# Reading a minibinder interface, swap by swap

The target is a barstar (barnase inhibitor) domain-containing protein from Bradyrhizobium.

Target sequence: MSGLQTSFALEDDSAPHTAAARADIPENVTSKAALLATLAAQLRLPDYFGNTWDAFEECIRDLSWLPHGPVFVAHADVPLISDVSNAMTYVAILNDAVCKMSRSADHPLSVAFPPQYRDQVMWLLRADHARRT

Starting minibinder sequence: MEEIIREAKEIAKRNLGYFSPLEKGGILTLTVLAPKFEEDDVRSLRRLVKRHPEFTFVYENGSIQIKKRLPSSQ

Every structure and every effect on binding described here is a computer prediction, not a measurement.

## 1. L16G

The starting design is the first template, the design on which a mutant is built and against which it is judged. Its loop residue L16 only grazes target W123. What happens when L16G removes the side chain?

The mutant ranks about the same, and the template stays. G16 still just reaches target W123, while binder E60 gains contact with target S82. The leucine probably contributes little to the interface.

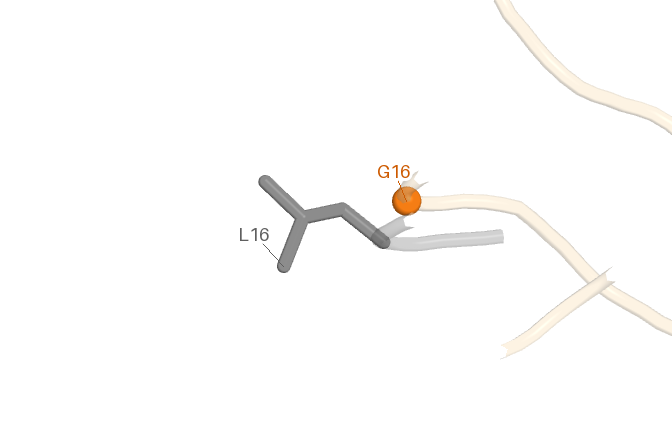
Close-up of L16G, with the old side chain gray and the new one orange; target residues, blue in other close-ups, are too distant to be drawn. Here and below, any dashes link polar atoms that lie close in one sampled model; the description keeps to bonds found in a majority of the models.

## 2. S63N

Binder S63, on strand 4, rests against target S82. How does the longer amide side chain of S63N fare there?

The prediction is essentially unchanged, so serine stays. N63 keeps the contact and hydrogen-bonds to the backbone of target I81. Elsewhere, the backbone of binder L16 gains a hydrogen bond to target W123, and binder L22 loses contact with target Q116. These gains and losses may offset one another.

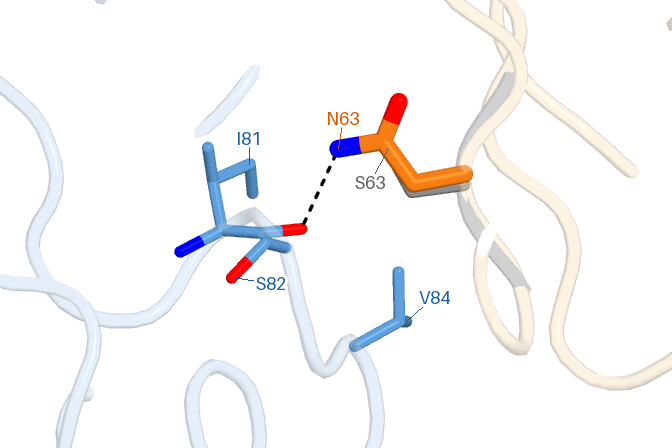
S63N with target I81, S82 and V84.

## 3. P35V

In a binder loop, P35 lies against target W123. What comes of exchanging its ring for a branched side chain with P35V?

This mutant comes out ahead in the prediction and becomes the template. V35 has a different partner, target M88. Valine's compact, nonpolar side chain plausibly suits the methionine, and releasing proline's backbone constraint may help the loop reach it.

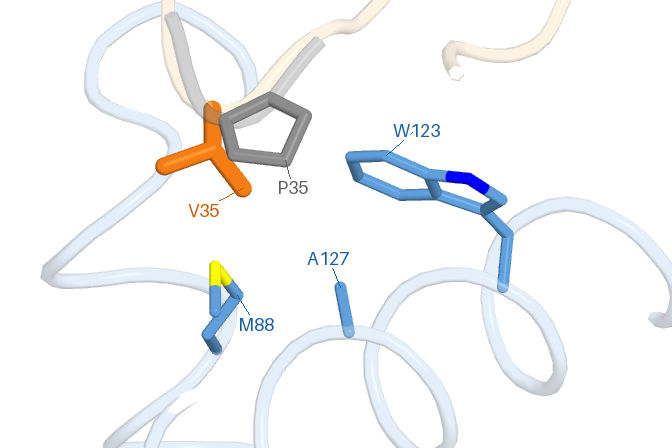
P35V with target M88, W123 and A127.

## 4. Y18F

Binder Y18, on strand 1, sits against target D119, Q120 and W123. Y18F removes only its hydroxyl group. Does that matter?

The swap is predicted to stabilize the complex and is carried forward. F18 meets the same target residues, so the contacts alone do not explain the gain. One possibility is that tyrosine's hydroxyl gives up water at the interface without finding a hydrogen-bond partner in return.

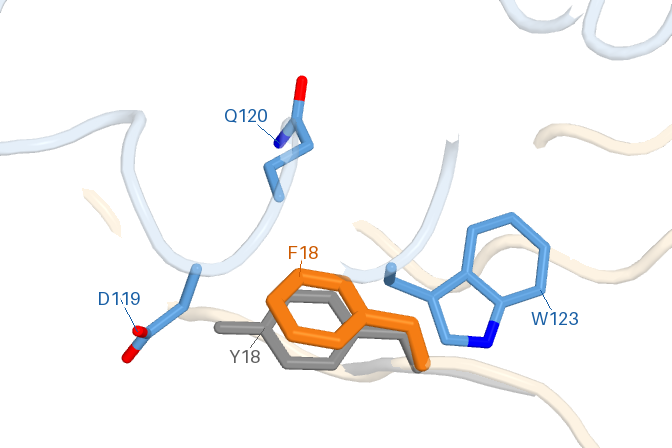
Y18F with target D119, Q120 and W123.

## 5. L33D

From strand 2, binder L33 contacts target I81, V84, Q120 and W123. What does L33D do by placing a carboxylate among them?

The mutant ranks far worse, and leucine stays. No reliable bound arrangement emerges, so there are no new contacts to interpret. The likely problem is that a charged group must shed water to enter a largely hydrophobic patch, while leucine's nonpolar surface is lost.

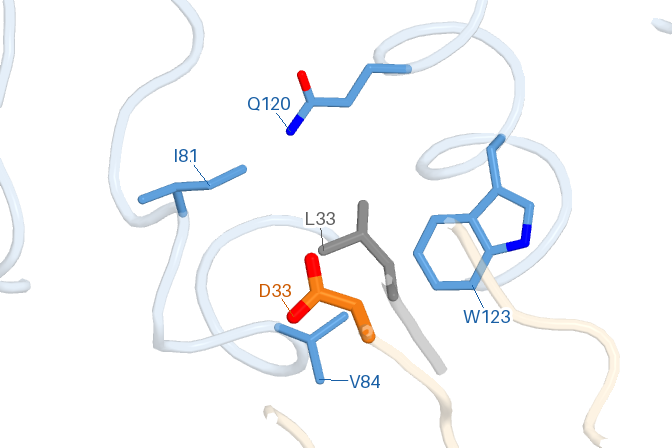
L33D with target I81, V84, Q120 and W123.

## 6. S63A

Binder S63 still lies beside target S82. What if S63A trims it to a methyl group?

It comes out behind in the prediction and is dropped. A63 makes only faint contact with target I81, S82 and V84, although binder N61 gains a hydrogen bond to the backbone of target S82. Since serine and asparagine rank alike, this position seems to prefer a polar side chain with more reach than alanine.

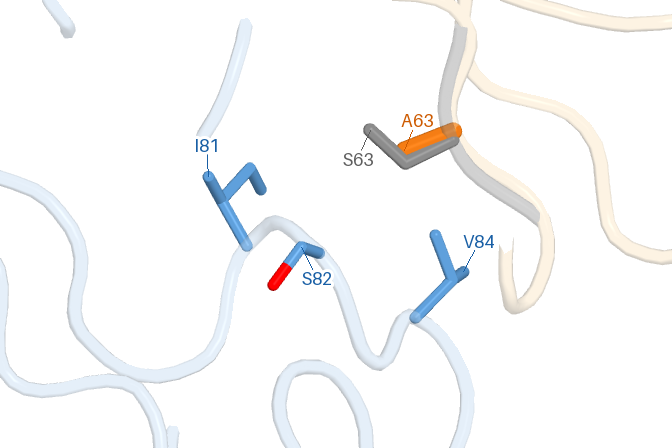
S63A with target I81, S82 and V84.

## 7. L33P

L33P replaces the binder leucine that meets target I81, V84, Q120 and W123 with another nonpolar residue. How does proline compare?

The swap is predicted to destabilize the complex severely and is not kept. The binder can no longer be placed on the target with confidence. Proline has a shorter reach and lacks the backbone NH used in strand pairing, so it may both vacate the patch and distort strand 2.

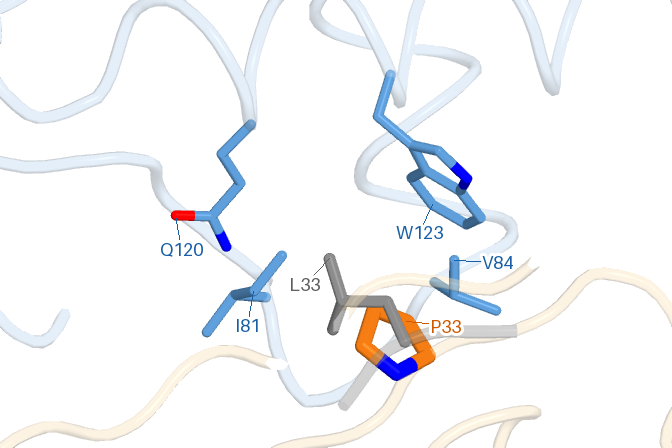
L33P with target I81, V84, Q120 and W123.

## 8. L33F

L33F offers a larger, aromatic side chain to the leucine's partners, target I81, V84, Q120 and W123. What is the effect of the added surface?

This mutant falls far behind in the prediction, leaving the template unchanged. F33 touches the same residues, and binder S20 gains packing and a hydrogen bond with target Q120, so the contacts do not account for the drop. Shape may matter as well as hydrophobicity, with a rigid ring fitting less well than leucine's branched tip.

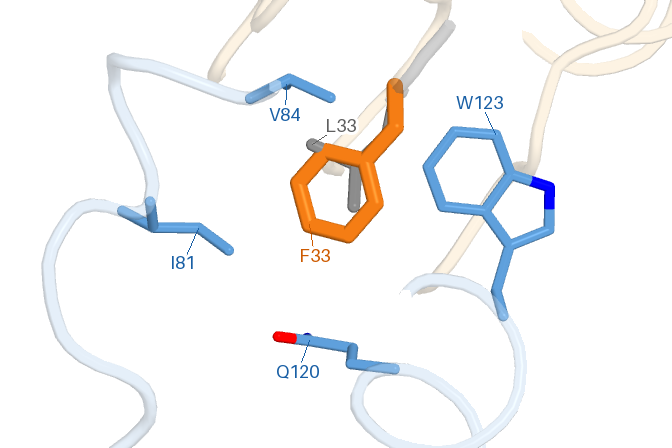
L33F with target I81, V84, Q120 and W123.

## 9. N61Y

Binder loop residue N61 leans against target D83 and shares a backbone-to-backbone hydrogen bond with target V84. Where does N61Y leave the design?

It ranks worse, so asparagine remains. The hydrogen bond survives, as it needs no side-chain atoms, but the contact with target D83 disappears. Tyrosine may be too bulky to settle where the small amide sits.

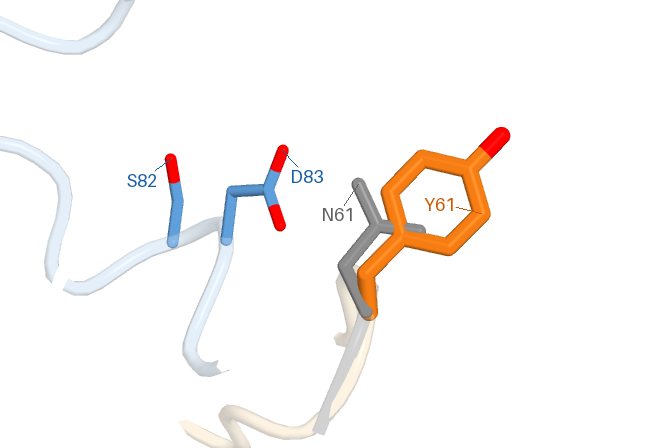
N61Y with target S82 and D83.

## 10. E60H

Binder E60, on strand 3, has only a glancing contact with target S82. Does trading its negative charge for an imidazole ring in E60H change anything?

The ranking holds about level, and the swap is not adopted. H60 brushes target S82 just as lightly. Neither side chain appears to engage the target enough for their different chemistry to count.

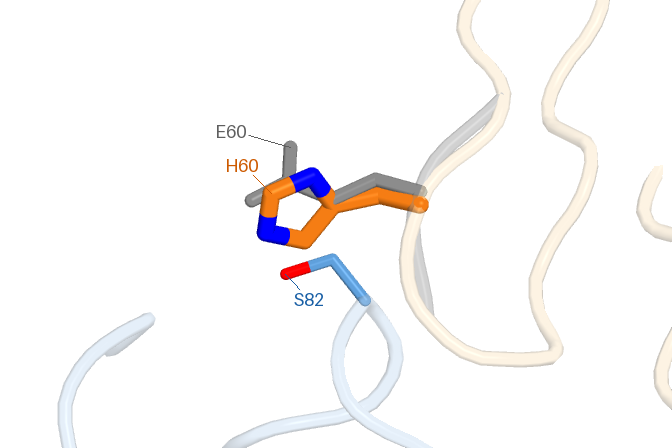
E60H with target S82.

## 11. L22N

On strand 1, binder L22 nestles against target Q116 and Y117. How does L22N, similar in size but polar, perform?

The prediction puts it behind the template, which stays in place. N22 loses contact with target Q116 and only skims target Y117. An amide is probably a poorer match than a hydrocarbon for the tyrosine ring and the nonpolar part of the glutamine side chain.

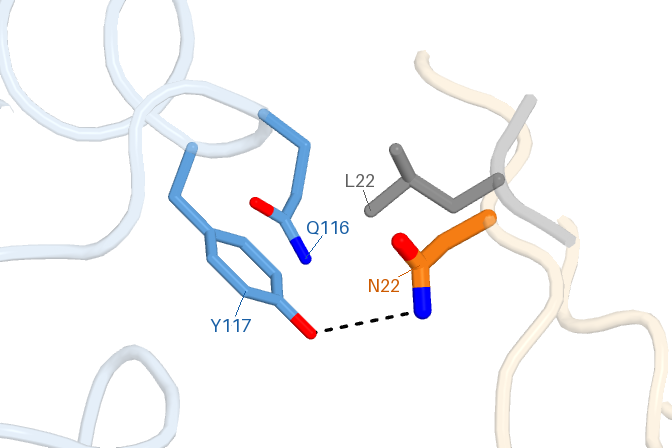
L22N with target Q116 and Y117.

## 12. K24L

Binder K24, further along strand 1, forms a salt bridge with target E27. What follows when K24L makes the position hydrophobic?

A large destabilization is predicted, and lysine is retained. The mutant yields no trustworthy model of the complex. Leucine cannot pair with a carboxylate, which suggests that the salt bridge is an important anchor, perhaps helping to orient the binder.

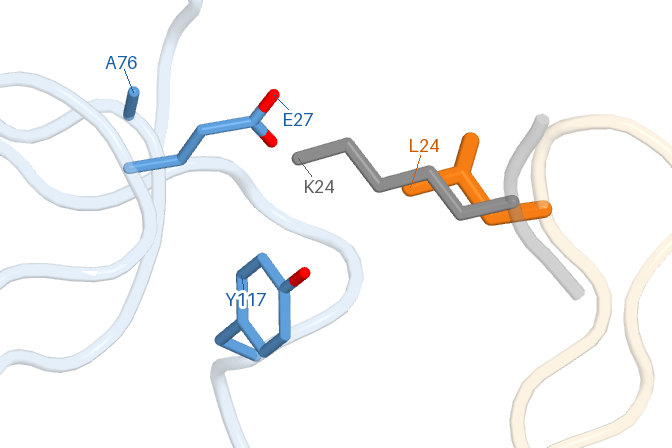
K24L with target E27, A76 and Y117.

## 13. V35K

The template's V35 touches target M88. What does the long, positively charged side chain of V35K bring to this loop?

The mutant ranks far below the template and is set aside. K35 leaves target M88 and makes only passing contact with target W123, A127, A130 and R131. Binder S20 gains a hydrogen bond to target Q120, while binder L33 loses touch with that residue. Losing the hydrophobic contact is a likely cause, and the positive charge of target R131 may add repulsion.

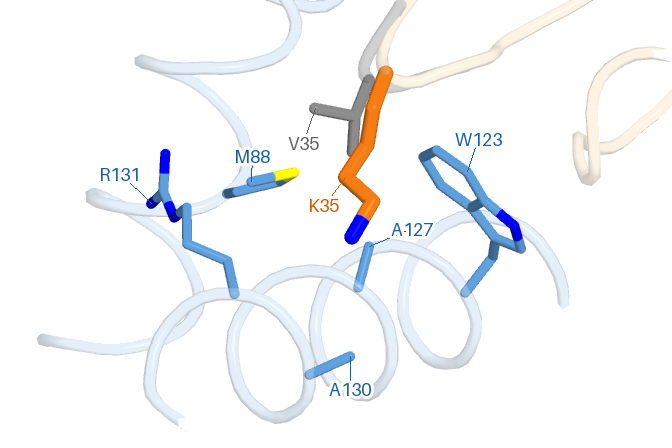
V35K with target M88, W123, A127, A130 and R131.

## 14. L33K

Lysine has a hydrocarbon stem beneath its charged tip. With L33K, can it take over the binder leucine's contacts with target I81, V84, Q120 and W123?

The mutant comes out far behind in the prediction, so L33 stays. Its placement on the target is too uncertain to read. With both charges, proline and phenylalanine all faring badly, the site appears to select for size and shape together with nonpolar character.

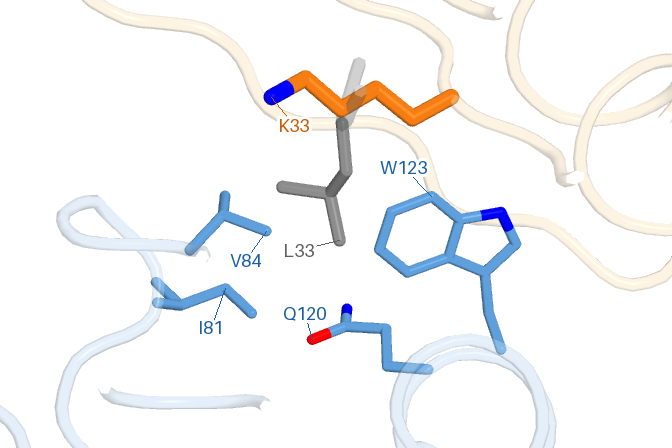
L33K with target I81, V84, Q120 and W123.

## 15. L22I

Binder L22 contacts target Q116 and Y117. L22I keeps the same atoms but moves the branch closer to the backbone. Does the prediction distinguish the two?

It does: the mutant ranks better and becomes the template. I22 keeps both partners. Binder S20 now lies against target Q120 and hydrogen-bonds to it, while binder L33 loses that contact. A similar shift accompanies V35K, so it is unlikely to be the whole explanation. Isoleucine favors β-strands and may steady strand 1 while preserving the nonpolar surface that asparagine lacks.

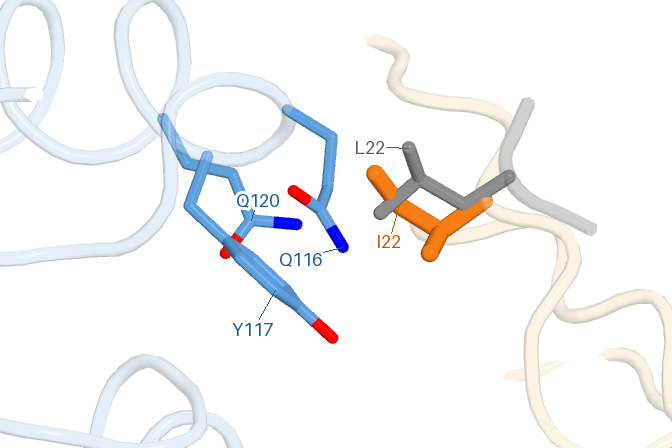
L22I with target Q116, Y117 and Q120.

## 16. I66L

Binder I66, on strand 4, has no persistent contact with the target. What does the opposite exchange of isomers, I66L, do here?

The predicted complex is about as stable as before, and isoleucine stays. L66 makes no lasting contact either. Branching probably matters less where a side chain has no target surface to fit.

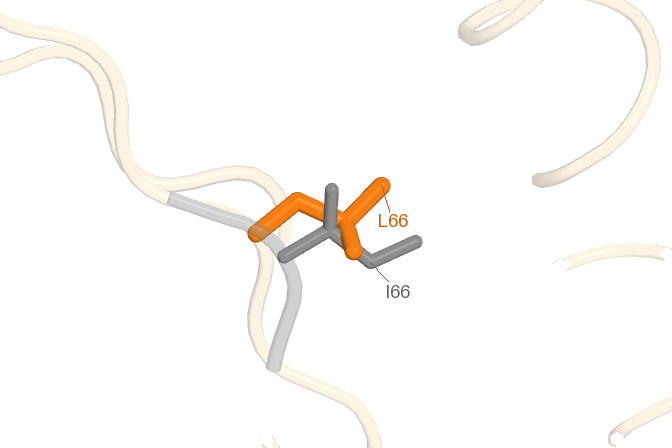
I66L, with no target residue near enough to be drawn.

## 17. E60S

Binder E60 still only grazes target S82. What happens when E60S shortens it to a small, hydroxyl-bearing side chain?

The swap is predicted to stabilize the complex and joins the template. S60 forms a hydrogen bond to the backbone of target S82. Serine seems to hold its polar group at a suitable distance for that bond, which neither glutamate nor histidine makes.

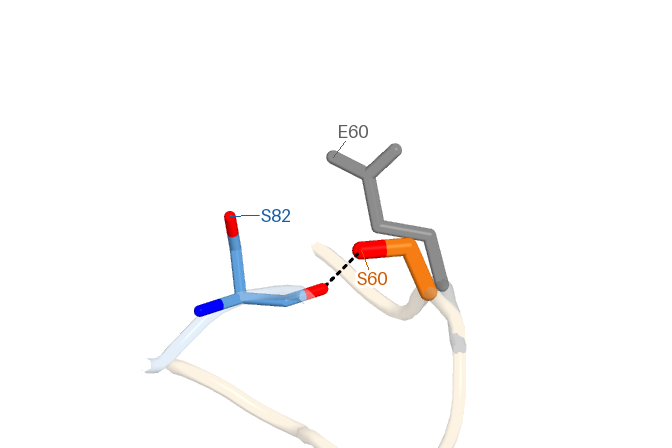
E60S with target S82.

## 18. S60L

The template's S60 hydrogen-bonds to the backbone of target S82. How does a larger, nonpolar side chain do in its place, in S60L?

This mutant ranks worse, and serine is kept. L60 loses the bond and is left with marginal contact to target S82. Leucine's side chain cannot form hydrogen bonds and apparently finds little to pack against, supporting the idea that serine's advantage comes from its hydroxyl.

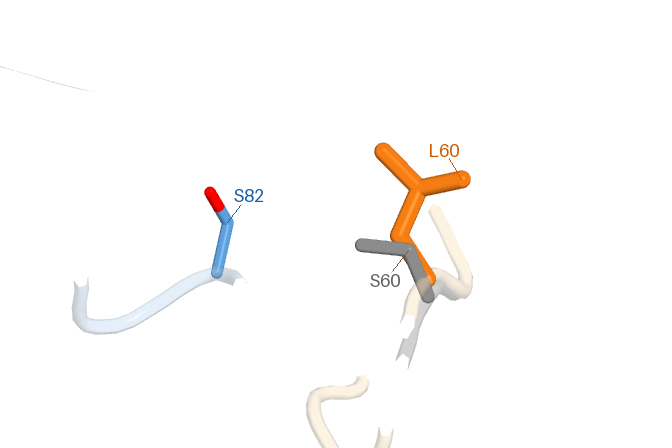
S60L with target S82.

## The resulting design

The best design carries Y18F+L22I+P35V+E60S. It ranks far better than the starting design, and its interface is predicted with confidence.

Final sequence: MEEIIREAKEIAKRNLGFFSPIEKGGILTLTVLAVKFEEDDVRSLRRLVKRHPEFTFVYSNGSIQIKKRLPSSQ

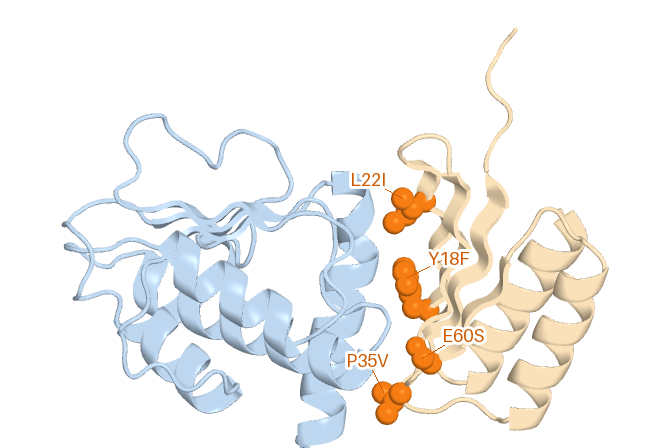
The whole final complex, with the target pale blue, the binder pale orange and the side chains that differ from the start as orange spheres.

## What this target wants from a binder

The predictions favor a closely fitted hydrophobic center. Binder L33 meets target I81, V84 and W123, and every replacement tried there ranks far worse. Around it, they prefer binder F18 against target D119, Q120 and W123, binder I22 against target Q116 and Y117, and binder V35 against target M88.

They also favor well-placed polar groups. Binder K24 appears especially important: it pairs with target E27 and, in the final model, hydrogen-bonds to the backbone of target A76. Small polar side chains suit the target stretch from I81 to V84. Binder S60 and S63 hydrogen-bond to the backbones of target S82 and I81, respectively, while binder N61 rests against target D83 and bonds backbone to backbone with target V84. Binder S20 hydrogen-bonds to target Q120, though no swap tests it directly.

On the binder, the predictions argue most strongly against a charge, proline or phenylalanine at 33, lysine at 35, and exchanging the lysine at 24 for leucine. They also disfavor asparagine at 22, leucine at 60, tyrosine at 61 and alanine at 63, whereas the swaps tried at 16 and 66 make little difference. Overall, they reward nonpolar side chains of fitting shape on the hydrophobic surface, short hydrogen-bonding ones beside the target's backbone, and a positive charge facing target E27.